Editing a nanobody against the flagellar brake protein YcgR

The target is YcgR from an unclassified Roseateles, possibly a single domain of it: MSEPRPPRTLKSRAVNAGEFRVDSPPEIHALLEELVRTQARLQLSTPEGAGLQTRLWSVDSAGGVLSLDAGSDRDALAPLLASAELTALAYLDNIRLQFDLDGLVLVSDDSDACLRAELPRLIYRFQRRQAYRVQPTTSLYPVVSLRHPAIADMHLRLRVLDVSAGGLALLLPRDVPPIEPGLVLAGVVVELDRDSRFEVQLRLQHIGAPGPQGSQIGCQFVELSPMAARALHVYIDQTQKRRRLLAKR

The starting nanobody, numbered sequentially along its chain: QVQLVESGGGLVQAGGSLRLSCAASGRTISDYTMGWFRQAPGKEREFVAVVSSSGGSTDYAHSVKGRFTISRDNAKNTVYLQMNSLKPEDTAVYYCAVQPFYVEGGSRTYWGQGTQVTVSS

Folding the sequences together gives this model.
């Protein structure tokens, strides 16, 4: 009843995908060569749920092809080879790379086999959000509401000091009884702004030294729903952009 | 507009006991969470114990758990702290506190003037 509106699909909220597009051939080649150089794990998947964990062996920009490790389980290859759509996912440090593979074939001779596919013309490059923290730009939001775990009739509405994809820091006022580290707090409501809220469990990780306004408590989200994770991602991106604009003024 | 008056402090030898009382006036405390905090010289005020408005739930700082007991008598508008097996580390000014049922940002806790507890070794 308190939800402001039915959510549209979270994928429709992946606004401005153009910010993540890499379609320059030299830049695409450089990213792919880095995957080869680091021997990064590459997860292939089909819309039907079939998958293969592999790695990129070579990039031939002049020939317009890639080669990949075929592995030893040839039965696992059949769904991938039969699929009209194939998506690759890999990580380079704090960067997530995603691209489609076309024309996947198994190339074999008497002693060796590999997978070959067309060079992608587009790679999506996403910053890994779990390690990035943003500070709110207003004092009104975000806020967190919870019952004190030790005192049944004490309801807390706490100021959020920073937010990341994996957790948040809260301000526990100095004259509120402390909350023990290690506890999982159920029934916690996070309000990111006037229009975005979700319920979640928080694990209390640590309590900082008391300051003039209270103690900073660091919390980790316990199993975010897909909708909550998307709302959080949007909030972090928008707040990061807003803070950069304020800093340049 | 509540006033809190603590009593029962004093000088005691290590291993001894004291019972602190906090008499409230100006408002009934039956709807409020009540607590005890303490402040040692040169340190920040720290949590000691808390009791819900009904008395149905309590919590204690780790350093006093098993030695201290908080209780309340809503009919007498009074909160108690029984302190047993006292240690020199318990030396501090002890403050009674009234907290609102709903804590939101700048909600104000009311404090008493405090009572000194000194534990000699």
């Amino acid at each position: 009843m308190s939800e402001p509106r039915p959510p549209r699909t979270l994928k429709s909220r992946a606004v401005n995908a153009g910010e993540f597009r890499v379609d320059s051939p030299p830049e695409i080649h450089a990213l792919l060569e880095e995957l080869v150089r680091t021997q990064a794990r590459l997860q292939l998947s089909t819309p039907e749920g079939a998958g293969l964990q592999t790695r990129l062996w070579s990039v031939d920009s002049a020939g317009g092809v890639l080669s990949l490790d075929a592995g030893s389980d040839r039965d696992a290859l059949a769904p991938l080879l039969a699929s009209a759509e194939l998506t690759a996912l890999a990580y380079l440090d704090n960067i997530r790379l995603q691209f489609d593979l076309d024309g996947l074939v198994l190339v074999s001779d008497d002693s060796d086999a590999c997978l070959r596919a067309e060079l992608p013309r587009l790679i999506y490059r996403f910053q890994r959000r779990q390690a990035y923290r943003v500070q709110p730009t207003t004092s009104l939001y975000p806020v967190v509401s919870l019952r004190h775990p030790a005192i049944a009739d004490m309801h807390l509405r706490l100021r959020v000091l920073d937010v990341s994809a994996g957790g948040l820091a809260l301000l526990l006022p100095r004259d509120v009884p402390p909350i023990e580290p290690g506890l999982v707090l159920a029934g916690v409501v996070v309000e990111l702004d006037r229009d975005s809220r979700f319920e979640v469990q928080l694990r209390l990780q640590h309590i900082g030294a008391p300051g003039p306004q209270g103690s900073q408590i660091g919390c980790q989200f316990v199993e975010l729903s897909p909708m909550a994770a998307r709302a959080l991602h949007v909030y972090i991106d928008q707040t990061q952009k807003r803070r950069r604009l304020l800093a340049k003024r | 507009q509540v006033q809190l008056v603590e009593s029962g402090g004093g000088l005691v030898q290590a291993g001894g006991s004291l019972r602190l009382s906090c008499a409230a006036s100006g408002r009934t405390i039956s709807d409020y969470t009540m607590g005890w905090f303490r402040q040692a010289p040169g340190k920040e005020r720290e949590f000691v114990a808390v009791v819900s408005s009904s008395g149905g739930s309590t919590d204690y700082a780790h350093s006093v758990k098993g030695r201290f007991t908080i209780s309340r008598d809503n009919a007498k508008n009074t909160v108690y702290l029984q302190m047993n097996s006292l240690k020199p580390e318990d030396t501090a000014v002890y403050y009674c506190a009234v907290q609102p049922f709903y804590v939101e940002g700048g909600s104000r806790t009311y404090w008493g003037q405090g009572t000194q507890v000194t534990v000699s070794s």

Every structure and binding outcome described here is a computational prediction, not a measurement.

1. Does Gln99→Phe raise binding? Prediction: it does. In the binder's CDR3, Gln99 rests against target Met154 and hydrogen bonds to the backbone of Asp175. Phenylalanine gives up that bond but touches both Met154 and Pro177, and covering these two nonpolar side chains probably repays the loss. This variant becomes the parent, the design on which further edits are made.

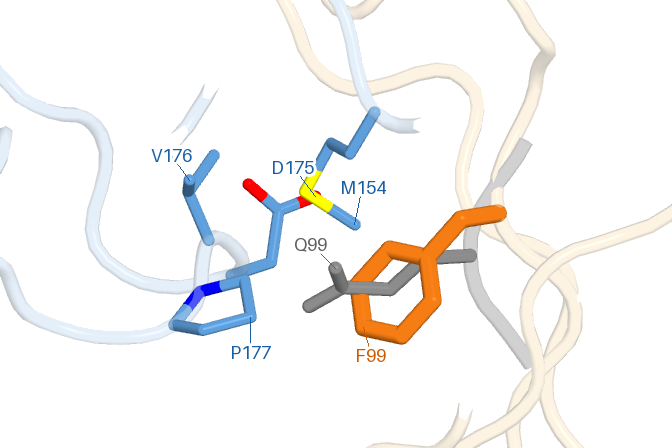
Gln99→Phe beside target Met154, Asp175 and Pro177, with the old side chain gray, the new one orange and the target's residues blue. Each close-up shows one of several predicted models, with close polar atoms joined by dashes; only those that persist from model to model count as bonds in the text.

2. If we introduce Val103→Ile, does binding go down? Prediction: no, it holds about steady. This CDR3 residue pairs its backbone with target His155 and Arg157, while its side chain meets Leu156 and Val176. Isoleucine keeps all of that and also reaches Met154, to no clear benefit. The parent keeps valine.

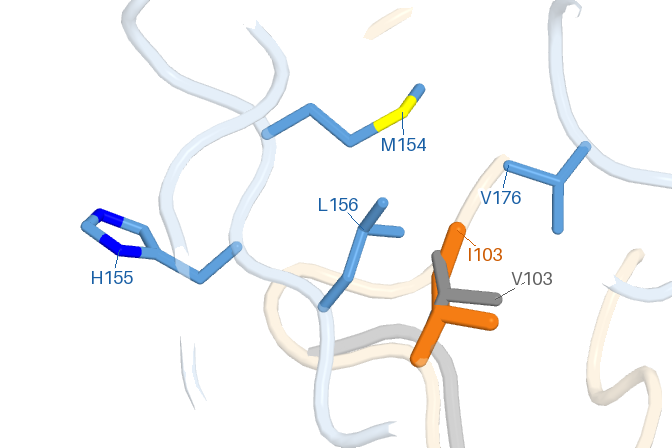
Val103→Ile with target Met154, His155, Leu156 and Val176.

3. Does the Ser53→Trp variant retain less affinity than the parent? Prediction: yes, it retains less. Ser53, in CDR2, hydrogen bonds to target Asp153 through both backbone and side chain. Tryptophan still bonds in both ways and adds packing against Asp153, so the contacts do not explain the drop. Serine stays.

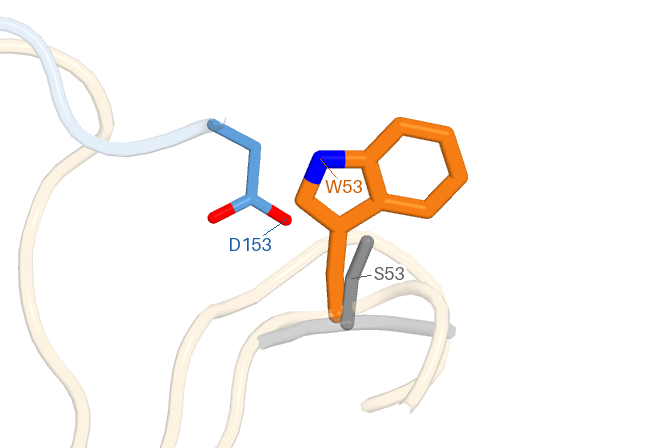
Ser53→Trp next to target Asp153.

4. Which way does Ser52→His shift affinity? Prediction: downward. Ser52 in CDR2 only grazes target Ile151 and Asp153. Histidine presses against Asp153, and the whole pose moves. The binder's Phe37 trades target Asp175 for Ile151, Pro177 and Pro178, while its Glu44 and Arg45 lose hold of target Arg174. There may be too little room here for a ring, and the edit is dropped.

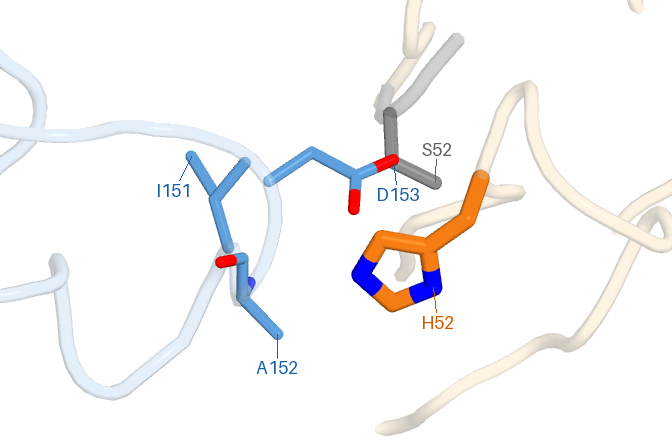
Ser52→His with target Ile151, Ala152 and Asp153.

5. Does Val50→Phe strengthen binding? Prediction: it doesn't; it weakens it. Val50 in CDR2 lies against target Ile151 and Pro177. Phenylalanine keeps both and adds Ala150, but the binder's Ser53 loses its hydrogen bonds to target Asp153, and Arg45 its bond to target Arg174. The ring suits the greasy surface, yet its bulk seems to disturb contacts elsewhere. Valine stays.

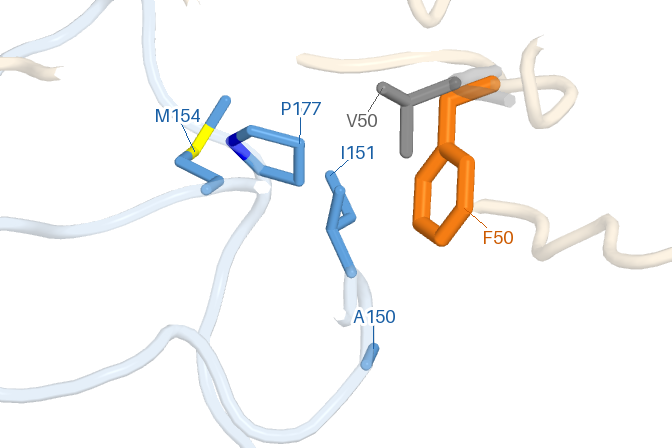
Val50→Phe among target Ala150, Ile151, Met154 and Pro177.

6. If we introduce Phe99→Lys, does binding fall? Prediction: yes, it drops sharply. The variant has no reliable docked position, so there are no new contacts to inspect. Lysine replaces the CDR3 ring that covers target Met154 and Pro177, and burying a charge against those residues is probably costly. The parent is unchanged.

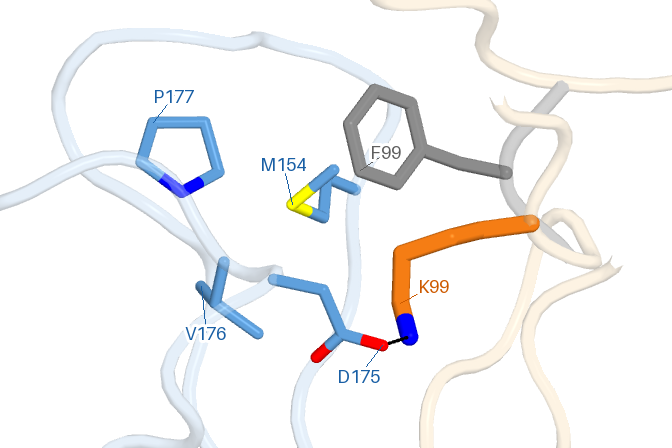
Phe99→Lys with target Met154, Asp175, Val176 and Pro177.

7. Does the Ser52→Tyr/Tyr102→Thr variant hold less affinity than the parent? Prediction: yes, far less. No convincing complex emerges. Tyrosine may crowd the CDR2 spot beside target Ile151 and Asp153, while threonine removes a CDR3 ring that leans on target His155. Either or both could be responsible, and neither is kept.

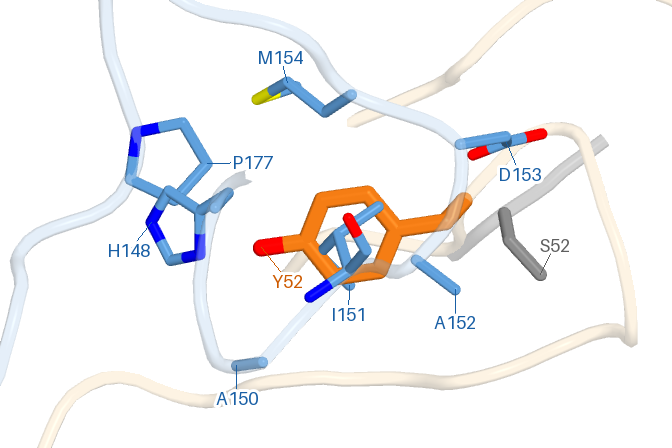
Ser52→Tyr, laid onto the parent's pose, near target Ile151, Ala152, Asp153 and Met154.

8. In which direction does Arg108→Lys move affinity? Prediction: neither; it is about unchanged. Arg108 in CDR3 only brushes target Asp175, and lysine makes no lasting contact. Swapping one positive side chain for another at the fringe of the interface appears to matter little. The parent keeps arginine.

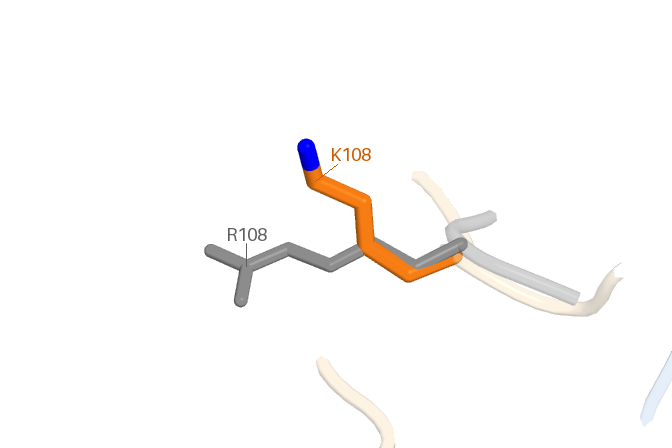
Arg108→Lys, with no target residue close enough to be drawn.

9. Does Phe99→Gly improve binding? Prediction: it doesn't; it lowers it greatly. The nanobody no longer settles into a dependable pose. Glycine has no side chain to cover target Met154 and Pro177, and it may loosen CDR3 too. Taken with glutamine and lysine, this suggests that the position prefers uncharged, nonpolar bulk. Phenylalanine stays.

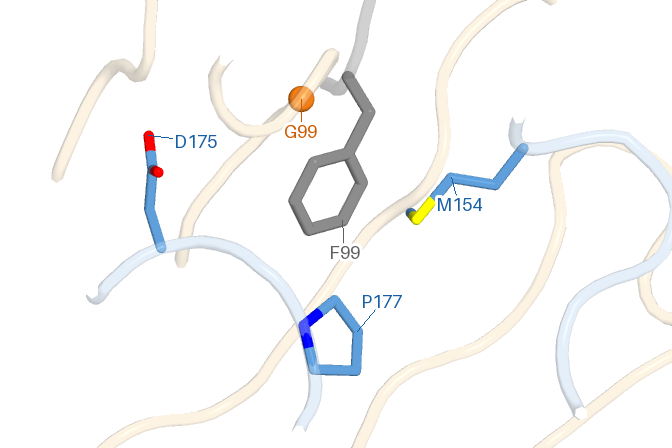
Phe99→Gly with target Met154, Asp175 and Pro177.

10. If we introduce Ser53→Lys, does binding go down? Prediction: no, it stays roughly level. Lysine keeps the CDR2 backbone bond to target Asp153 and replaces serine's side-chain bond with packing, forming no salt bridge despite the opposite charges. The binder's Val103 also loses its contacts with target His155, Leu156 and Arg157, so the level result is hard to explain from contacts. The edit is not adopted.

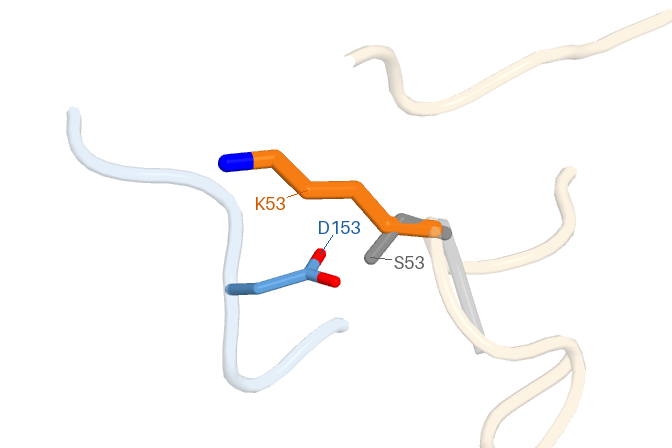
Ser53→Lys next to target Asp153.

11. Does the Val50→Ile/Phe101→Trp variant keep less affinity than the parent? Prediction: yes, much less. Its placement on the target is too uncertain to read. Both edits enlarge a contacting side chain, one in CDR2 against target Ile151 and Pro177, the other in CDR3 against target His155. Crowding is plausible, but the blame cannot be divided. Both are discarded.

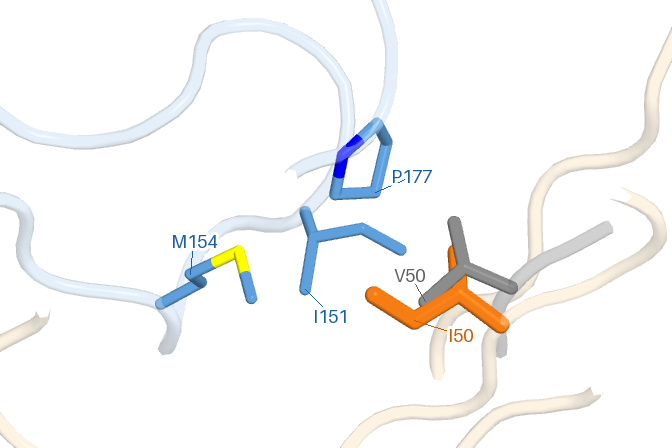
Val50→Ile with target Ile151, Met154 and Pro177.

12. Which way does Thr33→Ile shift affinity? Prediction: upward, by a large margin. Thr33 in CDR1 hydrogen bonds to target Asp153 and touches Met154. Isoleucine loses the bond but nestles against Ile151, Asp153 and Met154. The binder's Phe101 also gains contact with target Asp153, and its Val103 with target Met154. As in step 1, a hydrogen bond is traded for broader nonpolar packing around Met154, which likely explains the gain. This is the new parent.

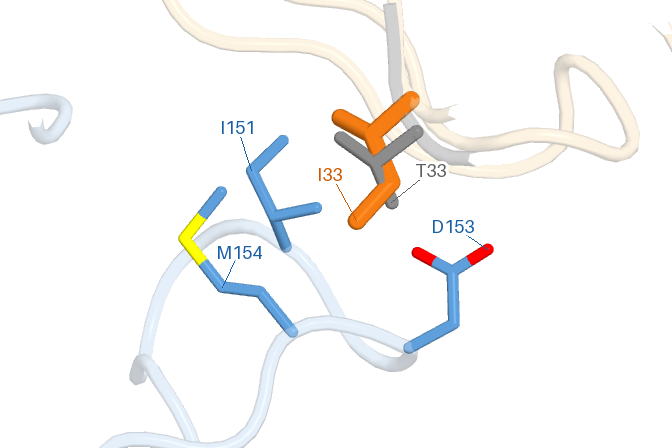
Thr33→Ile against target Ile151, Asp153 and Met154.

13. Does Val103→Ile/Thr109→Phe raise binding? Prediction: it does. Both edits are in CDR3. Ile103 keeps the backbone pairing and the contacts with target Met154 and Leu156, but lets go of Val176. Phe109 exchanges threonine's bond to the backbone of target Asp175 for packing on Asp175 and Val176. Val103→Ile alone was neutral in step 2, which hints at the new ring, but that was on an earlier parent and Thr109→Phe is untested alone. Both edits carry forward.

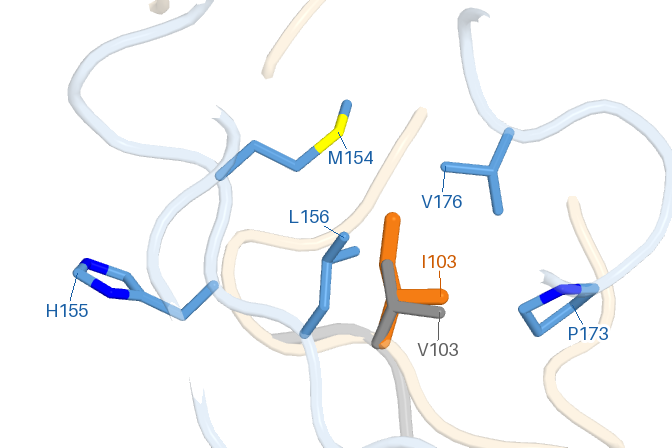
Val103→Ile with target Met154, His155, Leu156, Pro173 and Val176.

14. If we introduce Ser57→Asn, does binding drop? Prediction: no, it holds about steady. Both small polar side chains hydrogen bond from CDR2 to the backbone of target Ala152. Asparagine also touches Ile151, which apparently adds little. The parent keeps serine.

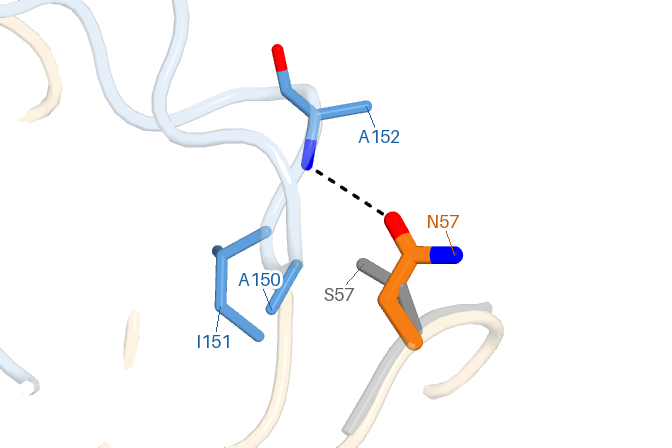
Ser57→Asn near target Ala150, Ile151 and Ala152.

15. Does the Val50→Leu variant retain less affinity than the parent? Prediction: no, it retains about the same. Leucine keeps this CDR2 position's contacts with target Ile151 and Pro177 and extends to Met154, while the binder's Asp59 picks up target Ile151. A flexible aliphatic chain seems to fit where phenylalanine's ring fared poorly, but it brings no clear gain. Valine stays.

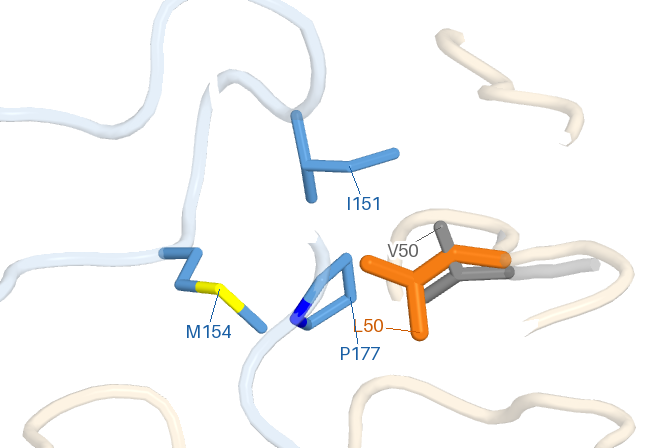
Val50→Leu with target Ile151, Met154 and Pro177.

16. In which direction does Val50→Ile/Ser52→Lys move affinity? Prediction: steeply downward. In CDR2, Ile50 touches target Ile151 and Pro177 just as valine does, and Lys52 lies against target Asp153 without a salt bridge. The binder's Ser57 loses its bond to target Ala152, and Phe99 slips off target Pro177. Every variant that enlarges Ser52 fares worse, but so do both that contain Ile50, so the cause stays open. Neither edit is kept.

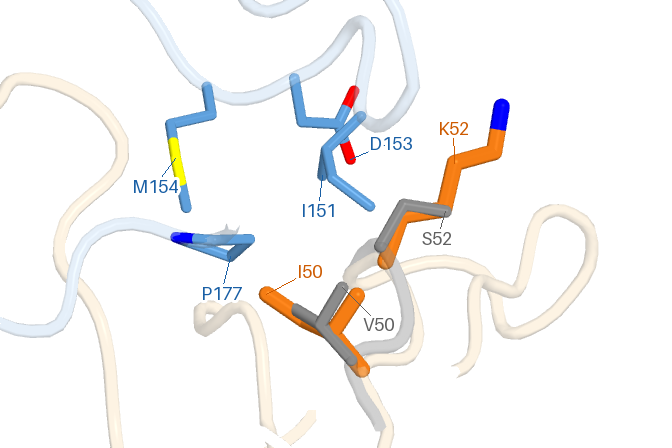
Val50→Ile/Ser52→Lys with target Ile151, Asp153, Met154 and Pro177.

The best design comes from step 13 and carries Thr33→Ile/Gln99→Phe/Val103→Ile/Thr109→Phe. It is predicted to bind far better than the starting nanobody, with a confidently modelled interface.

Its sequence: QVQLVESGGGLVQAGGSLRLSCAASGRTISDYIMGWFRQAPGKEREFVAVVSSSGGSTDYAHSVKGRFTISRDNAKNTVYLQMNSLKPEDTAVYYCAVFPFYIEGGSRFYWGQGTQVTVSS

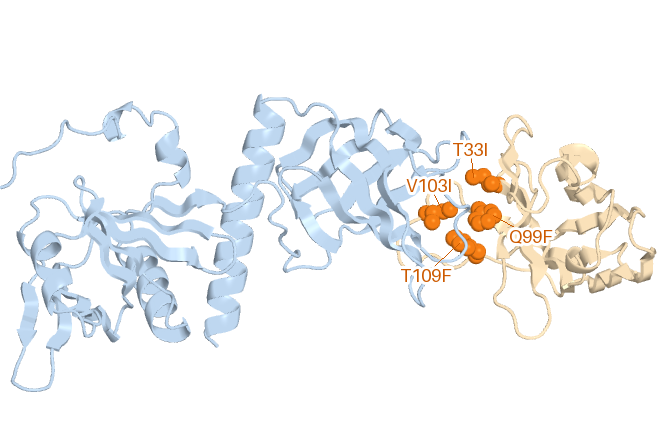
The final complex, with the target pale blue, the binder pale orange and the side chains that differ from the start as orange spheres.

The predictions favor a binder that covers the target's nonpolar Ile151, Met154 and Pro177, using isoleucine at binder position 33, phenylalanine at 99, and valine or leucine at 50. In CDR3, Phe101 and Ile103 pair their backbones with the target strand at His155 and Arg157, and the combination of Ile103 and Phe109 is favored, covering target Leu156, Asp175 and Val176. From the framework, Phe37 and Trp111 rest on target Asp175, Arg45 forms a salt bridge with it, and Phe47 lies on target Pro177 and Pro178.

Along the target's Ala152 and Asp153, small polar binder residues do as well as anything tried: serine at 52 and 53, and serine or asparagine at 57. The predictions argue against lysine or glycine at 99, phenylalanine at 50, tryptophan at 53 and probably any bulky side chain at 52. Extra contacts alone do not ensure better predicted binding, and the clearest gains come from replacing polar side chains with nonpolar ones beside the target's Met154.